The target is the small subunit of acetolactate synthase from Brevibacillus, or possibly one domain of it, and the binder is a nanobody. Everything said here about structures and binding comes from computation rather than measurement.

Target sequence: MEQRVQVLVENQPGVLARVAALYAEQGVNIDSFSVQPVAGSGLSRMLIVTSCDPAVLAQIVRQMEQLPEVKQVEQIEEAAKEPPAEETD

Starting nanobody: QVQLQESGGGLVQAGDSLRLSCAASGRTVSDLIMGWFRQAPGKEREFVAASSSGTSYADSVKGRFTISRNNAKNTVYLQMNSLKPEDTAVYYCVAIEIERIPGSDLYSLKPYWGQGTQVTVSS

The predicted pose of the binder on its target:
Amino acid sequence: MEQRVQVLVENQPGVLARVAALYAEQGVNIDSFSVQPVAGSGLSRMLIVTSCDPAVLAQIVRQMEQLPEVKQVEQIEEAAKEPPAEETD
Amino acid sequence: QVQLQESGGGLVQAGDSLRLSCAASGRTVSDLIMGWFRQAPGKEREFVAASSSGTSYADSVKGRFTISRNNAKNTVYLQMNSLKPEDTAVYYCVAIEIERIPGSDLYSLKPYWGQGTQVTVSS
């Protein structure tokens, strides 16, 4: 089952290493990731895709939220298999 | 494929220093995220230090431990100063391989673990 997490981080040396270490601690490969700077803010947005149990991901998310460099963690479910919330279209 | 071998553990007294080594093969350490974790008996494994373009340390070891690299020897070190009994643990090296996914601007990350080296700090 594919799991997607979006992480808003401060643009500081070592932050990628620390986030990667959290996934490694749980024995989880990151299947793909990307990083996009947020213009004018000193922040970057990471999209992290994994294939792990939801309970393991929840623990990683809780640990990420404890890091001072991490400003927001959002688990992204792909648009619901049933209709989306409708308010977007 | 990355293989890691830790060394340098042992029995020391509180206040002593030790330097752990992690020799890597299969990839150059300059291309990897390298880190150290530790696990004390009956406890969960915990983060100690990591290195990429910068470094990160657990609060409990900041100012006492330093992660460094020797690219010529393809080796990563953990210098541990002012050791305390609570630093007693098996220390594990981790290498996180970063690989660009062909045809994309996306990357995958895969961890490889060493077998661990015991550090025991007596009072």

Both chains are numbered sequentially, without an antibody scheme. The site comprises an alanine-rich helix (including A17, A20, A21 and A24), a loop through N29 and a strand from I30 to S34. The nanobody initially covers the helix with framework and CDR residues and lays CDR3 along the strand. Each variant swaps nanobody residues in the incumbent, the best design so far.

What is the call on V94H: keep, cut or indifferent? Cut; predicted binding worsens. V94, at the base of CDR3, only grazes the target's A24. With histidine, the complex cannot be modelled reliably, so no contacts explain the loss.

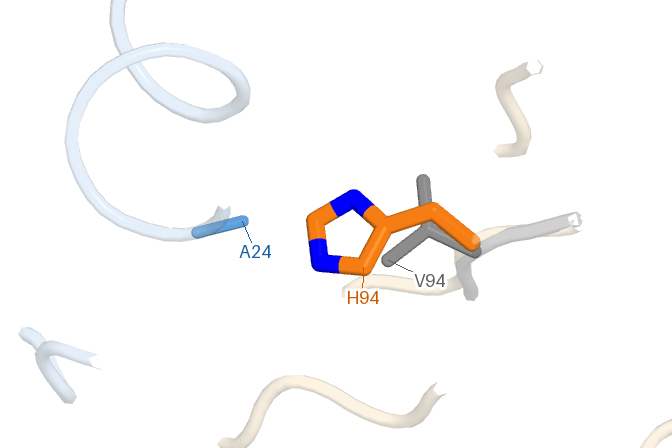
V94H laid onto the earlier design's pose near target A24, with the old side chain gray, the new one orange and the target blue. Each close-up shows one of several predicted models, with close polar atoms joined by dashes; the text counts only contacts that most of the models share.

Is L109Y predicted to bind more weakly than the incumbent, or more strongly? Much more weakly, as modelled. L109 in CDR3 forms a backbone hydrogen bond with target I30 and nestles against I30 and F33. The variant's placement is uncertain, but tyrosine may be too large and polar for this hydrophobic spot.

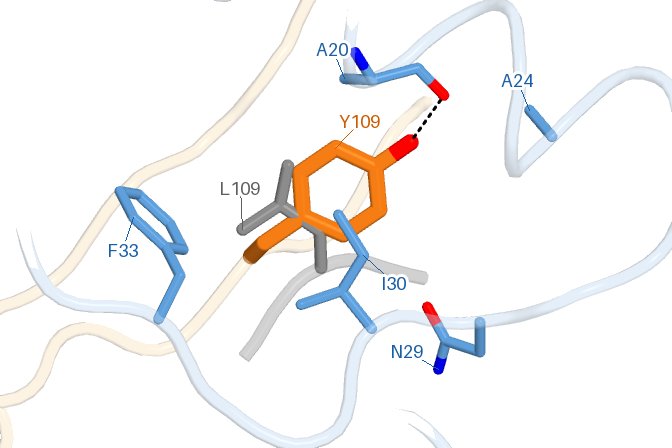
L109Y with target A20, A24, N29, I30 and F33.

Do I96F, L106R and S108R together improve, impair or maintain predicted binding? They likely improve it, and this CDR3 variant becomes the incumbent. F96 meets target A20 and A24, as isoleucine did. Where L106 simply lay against target S32 and S34, arginine hydrogen-bonds to both serines and to the backbone of S32 and L47. R108 only brushes target D31, which serine rested against. The new hydrogen bonds are a plausible source of the gain, though no swap is tested alone.

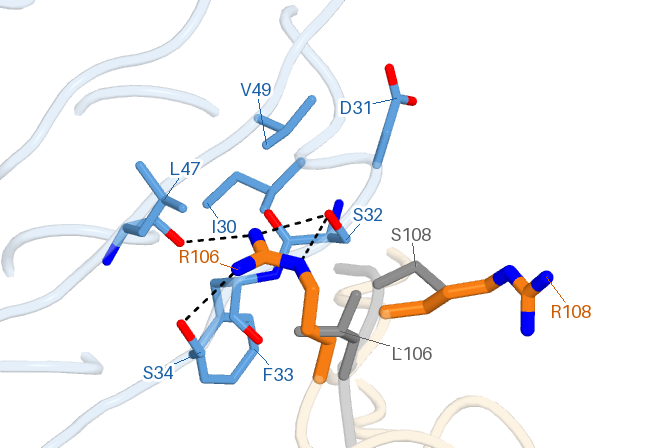
L106R and S108R with the target's I30 to S34, L47 and V49.

Which tag fits P111F: better, worse or tie? Far better, by prediction, so it is carried forward. In the incumbent, this CDR3 proline hardly reaches target N29. Phenylalanine spreads across A20, Y23, A24 and N29, and the binder's F96 gains contact with target A17. The ring probably buries helix surface that proline leaves uncovered.

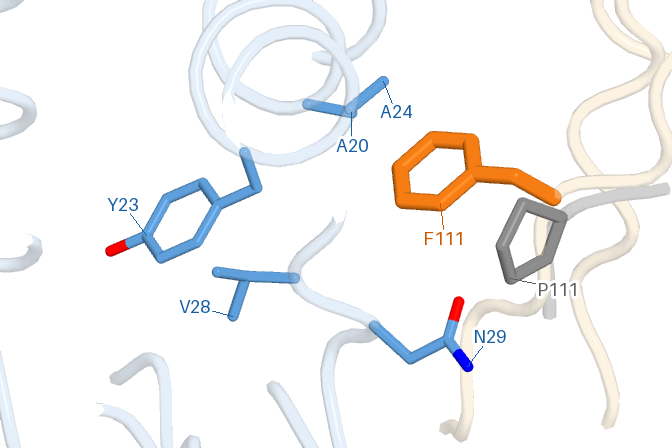
P111F with target A20, Y23, A24, V28 and N29.

How does the combination of S52I, I98T and L109I look for binding? Poor; modelled binding deteriorates sharply. Position 52 in CDR2 still skims target G14 and A17. In CDR3, T98 still meets target F33, and I109 retains leucine's contacts. The binder's R106 loses its hydrogen bond to the backbone of target S32, but these small changes neither explain the size of the drop nor single out a swap.

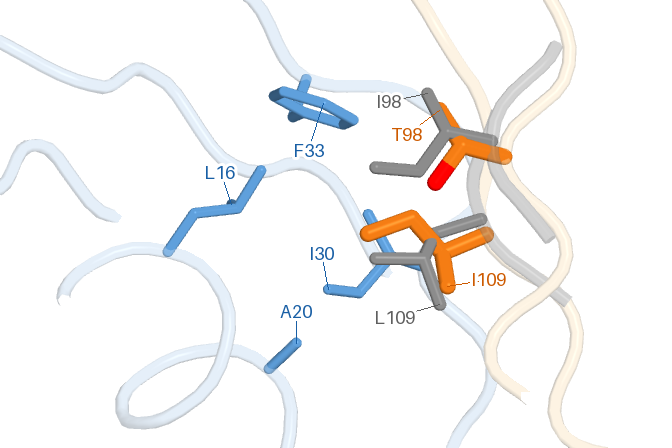
L109I and I98T with target L16, A20, I30 and F33.

True or false: S52T, S53T and R108I together weaken computed binding? True, and greatly, according to the prediction. In CDR2, T52 stays marginal and T53 loses serine's faint contact with target P13 and G14. In CDR3, I108 touches the strand as lightly as arginine did. Elsewhere, the binder's I33, F96 and I101 lose contact with target A17, A21 and S32 respectively, suggesting a broader shift with no identifiable single cause.

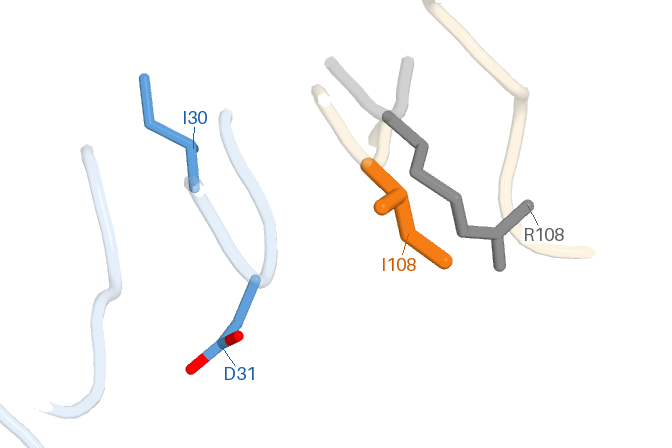
R108I with target I30 and D31.

Keep, cut or indifferent on F111Y? Cut; computed binding worsens greatly. Of phenylalanine's partners on the target, tyrosine holds only A24, losing A20, Y23 and N29. The binder's F37 and F96 also give up helix contacts. The added hydroxyl may leave the ring too long or too polar to settle in the same place.

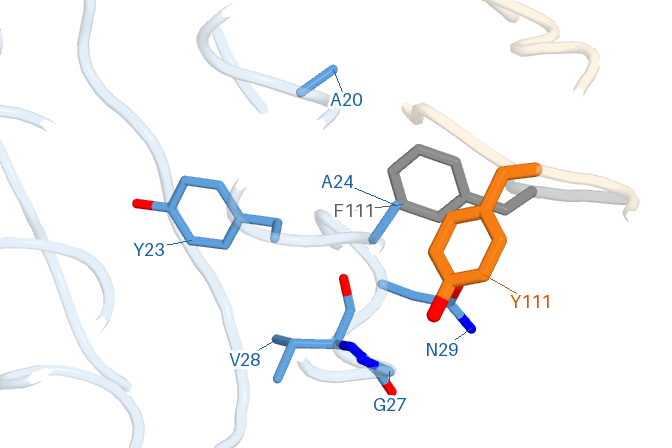
F111Y with target A20, Y23, A24, G27, V28 and N29.

Is Y107P expected to be a weaker or a stronger binder than the incumbent? Far weaker, by prediction. Y107 in CDR3 pairs backbone to backbone with target F33. Proline still touches F33, but it has no amide hydrogen to donate, and the bond disappears. The neighbouring R106 loses its bond to the target's S32 backbone and ends up near the like-charged target R4. The strand pairing appears to hold this stretch in position.

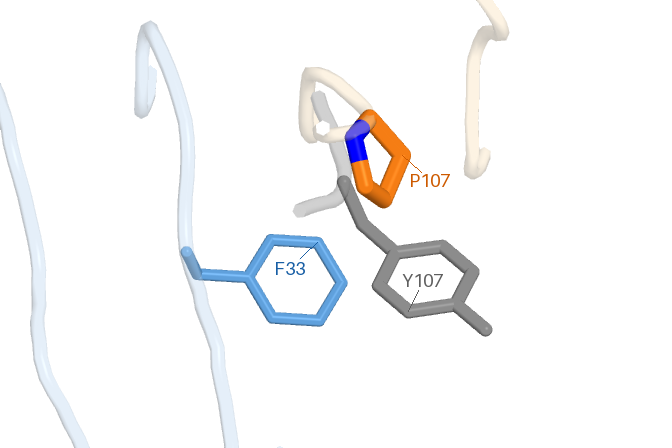
Y107P with target F33.

Does F111I improve, impair or maintain modelled binding? It likely impairs it. Isoleucine reaches target A24 but none of phenylalanine's other partners. Hydrophobicity alone seems insufficient here, as a short, branched side chain cannot cover the same surface as a flat ring.

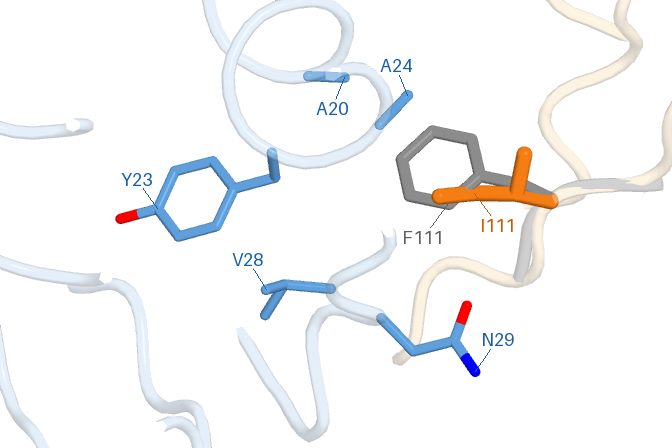
F111I with target A20, Y23, A24, V28 and N29.

Better, worse or tie for F96I, R106G and F111P together? Far worse, as modelled. Two swaps restore starting residues: I96 keeps target A20 but loses A17 and A21, while P111 retains only N29. Glycine at 106 forfeits arginine's hydrogen bonds. CDR3 loses contact with both helix and strand, and the damage cannot be divided among the swaps.

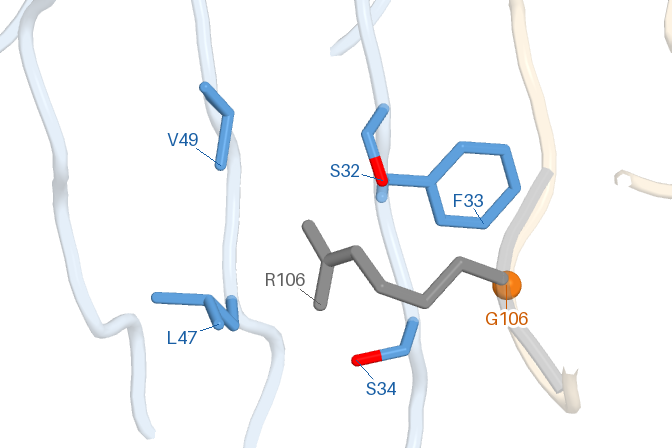
R106G with target S32, F33, S34, L47 and V49.

What is the outlook for G54Q? Unremarkable, with predicted binding about unchanged, so the incumbent stays. Glycine in CDR2 lies just within reach of target P13 and G14. Glutamine leans on P13 and hydrogen-bonds to its backbone. At the rim of the site, such a bond may be worth little more than the bonds to water it replaces.

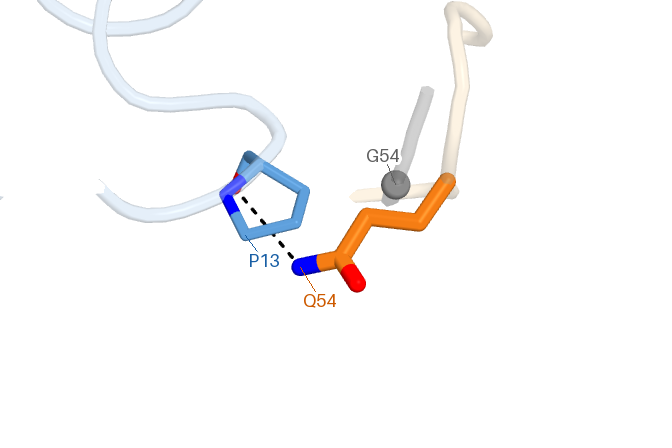
G54Q with target P13.

True or false: R106P is predicted to make the nanobody a weaker binder? True; it is expected to become far weaker. Proline makes only glancing contact with target S32 and F33, and arginine's hydrogen bonds to S32, S34 and L47 vanish. The binder's I101 also leaves S32. This single swap supports the importance of arginine, although proline may distort the loop as well.

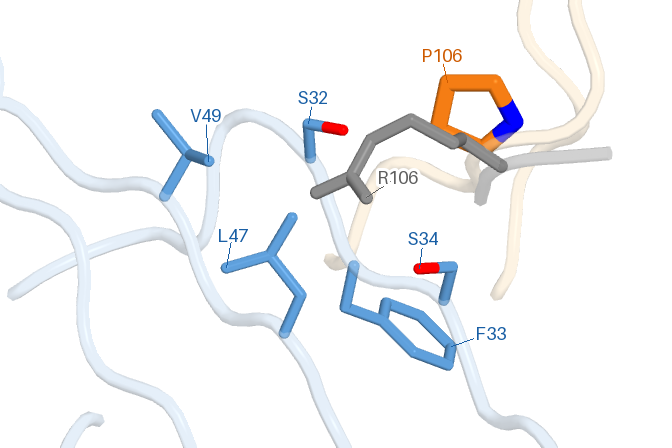
R106P with target S32, F33, S34, L47 and V49.

What is the call on S53E: keep, cut or indifferent? Indifferent; computed binding is essentially flat, and the swap is not adopted. This CDR2 serine grazes target P13 and G14, while glutamate finds no lasting partner. The new charge presumably stays in solvent.

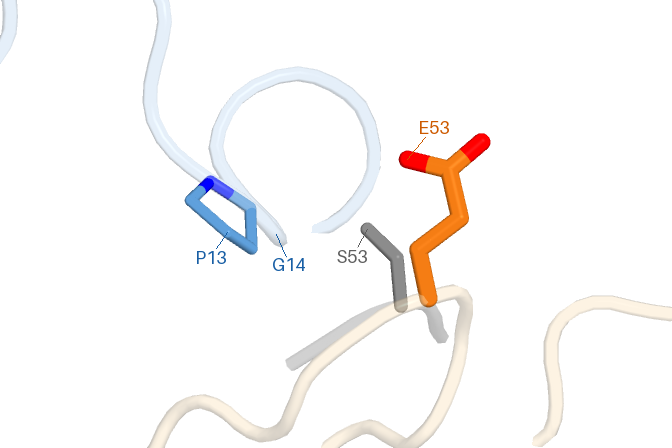
S53E with target P13 and G14.

Is Y107F expected to bind more weakly than the incumbent, or more strongly? Probably neither; the two are predicted to be roughly equal, and tyrosine stays. Phenylalanine preserves both the backbone hydrogen bond and the contact with target F33. The hydroxyl therefore looks dispensable.

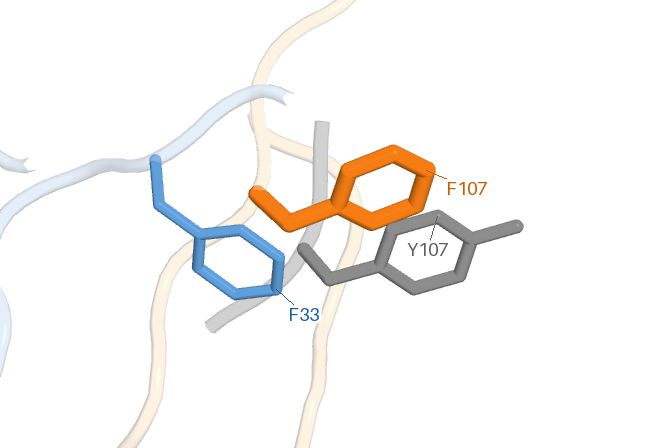
Y107F with target F33.

Does K110T improve, impair or maintain predicted binding? It likely improves it, making this variant the incumbent. Lysine and threonine at this CDR3 position both only brush target N29, so the contacts do not explain the gain. Threonine's preference for an extended backbone might steady the loop between L109 and F111.

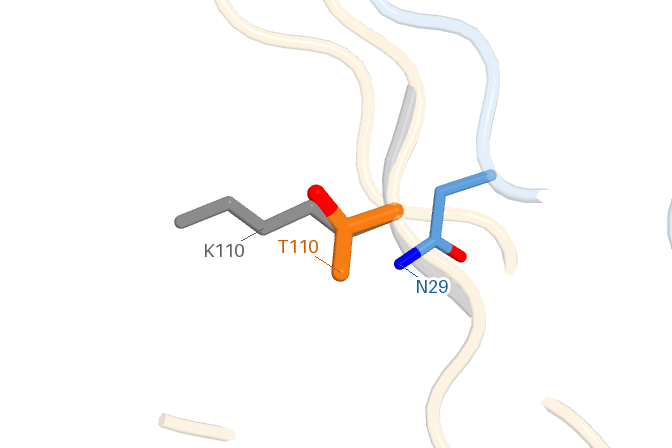
K110T with target N29.

How would you tag D105S, R106S and Y107V together: better, worse or tie? Far worse, by prediction. Along CDR3, S105 loses aspartate's slight contact with target S34, and S106 makes none of arginine's hydrogen bonds. V107 keeps the backbone pairing with target F33, while the binder's F37, F47 and F96 shed helix contacts. Losing arginine fits the earlier results at 106, but the other swaps may contribute.

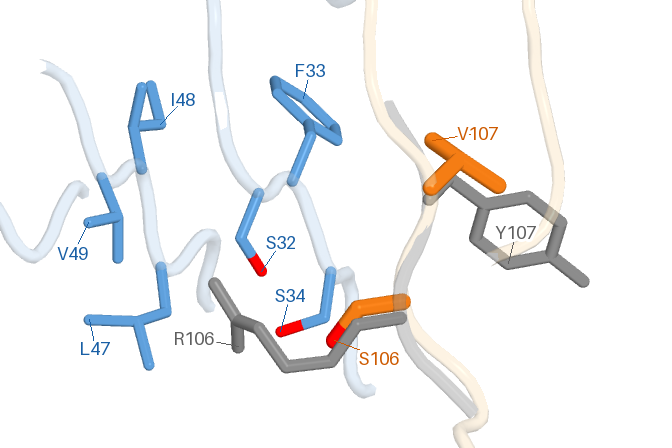
R106S and Y107V with the target's S32 to S34 and L47 to V49.

The best design overall carries I96F, L106R, S108R, K110T and P111F. It is predicted to bind far better than the starting nanobody, with a confidently modelled interface.

Final nanobody: QVQLQESGGGLVQAGDSLRLSCAASGRTVSDLIMGWFRQAPGKEREFVAASSSGTSYADSVKGRFTISRNNAKNTVYLQMNSLKPEDTAVYYCVAFEIERIPGSDRYRLTFYWGQGTQVTVSS

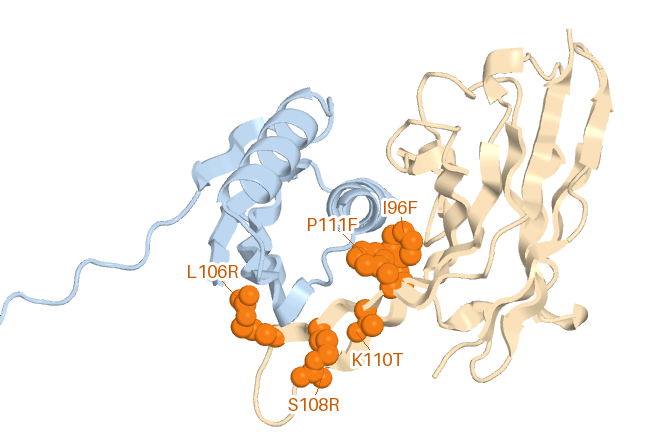
The whole final complex, with the target pale blue, the binder pale orange and the side chains that differ from the start as orange spheres.

What does this target want from a binder? Against its helix, the predictions favor broad hydrophobic side chains: the nanobody's F37, F47, F96 and W113, with the clearest evidence for F111, where phenylalanine outperforms proline, tyrosine and isoleucine. Along the target's strand, they favor backbone pairing from binder positions 107 and 109, with either tyrosine or phenylalanine at 107 and leucine at 109. They also favor arginine at 106, long enough to hydrogen-bond with target S32, S34 and L47, and threonine over lysine at 110.

The predictions argue against proline at binder positions 106 and 107, tyrosine at 109 and histidine at 94, and every variant that gives up R106 fares much worse. The single swaps at CDR2 positions 53 and 54 make little predicted difference, even when one adds a hydrogen bond.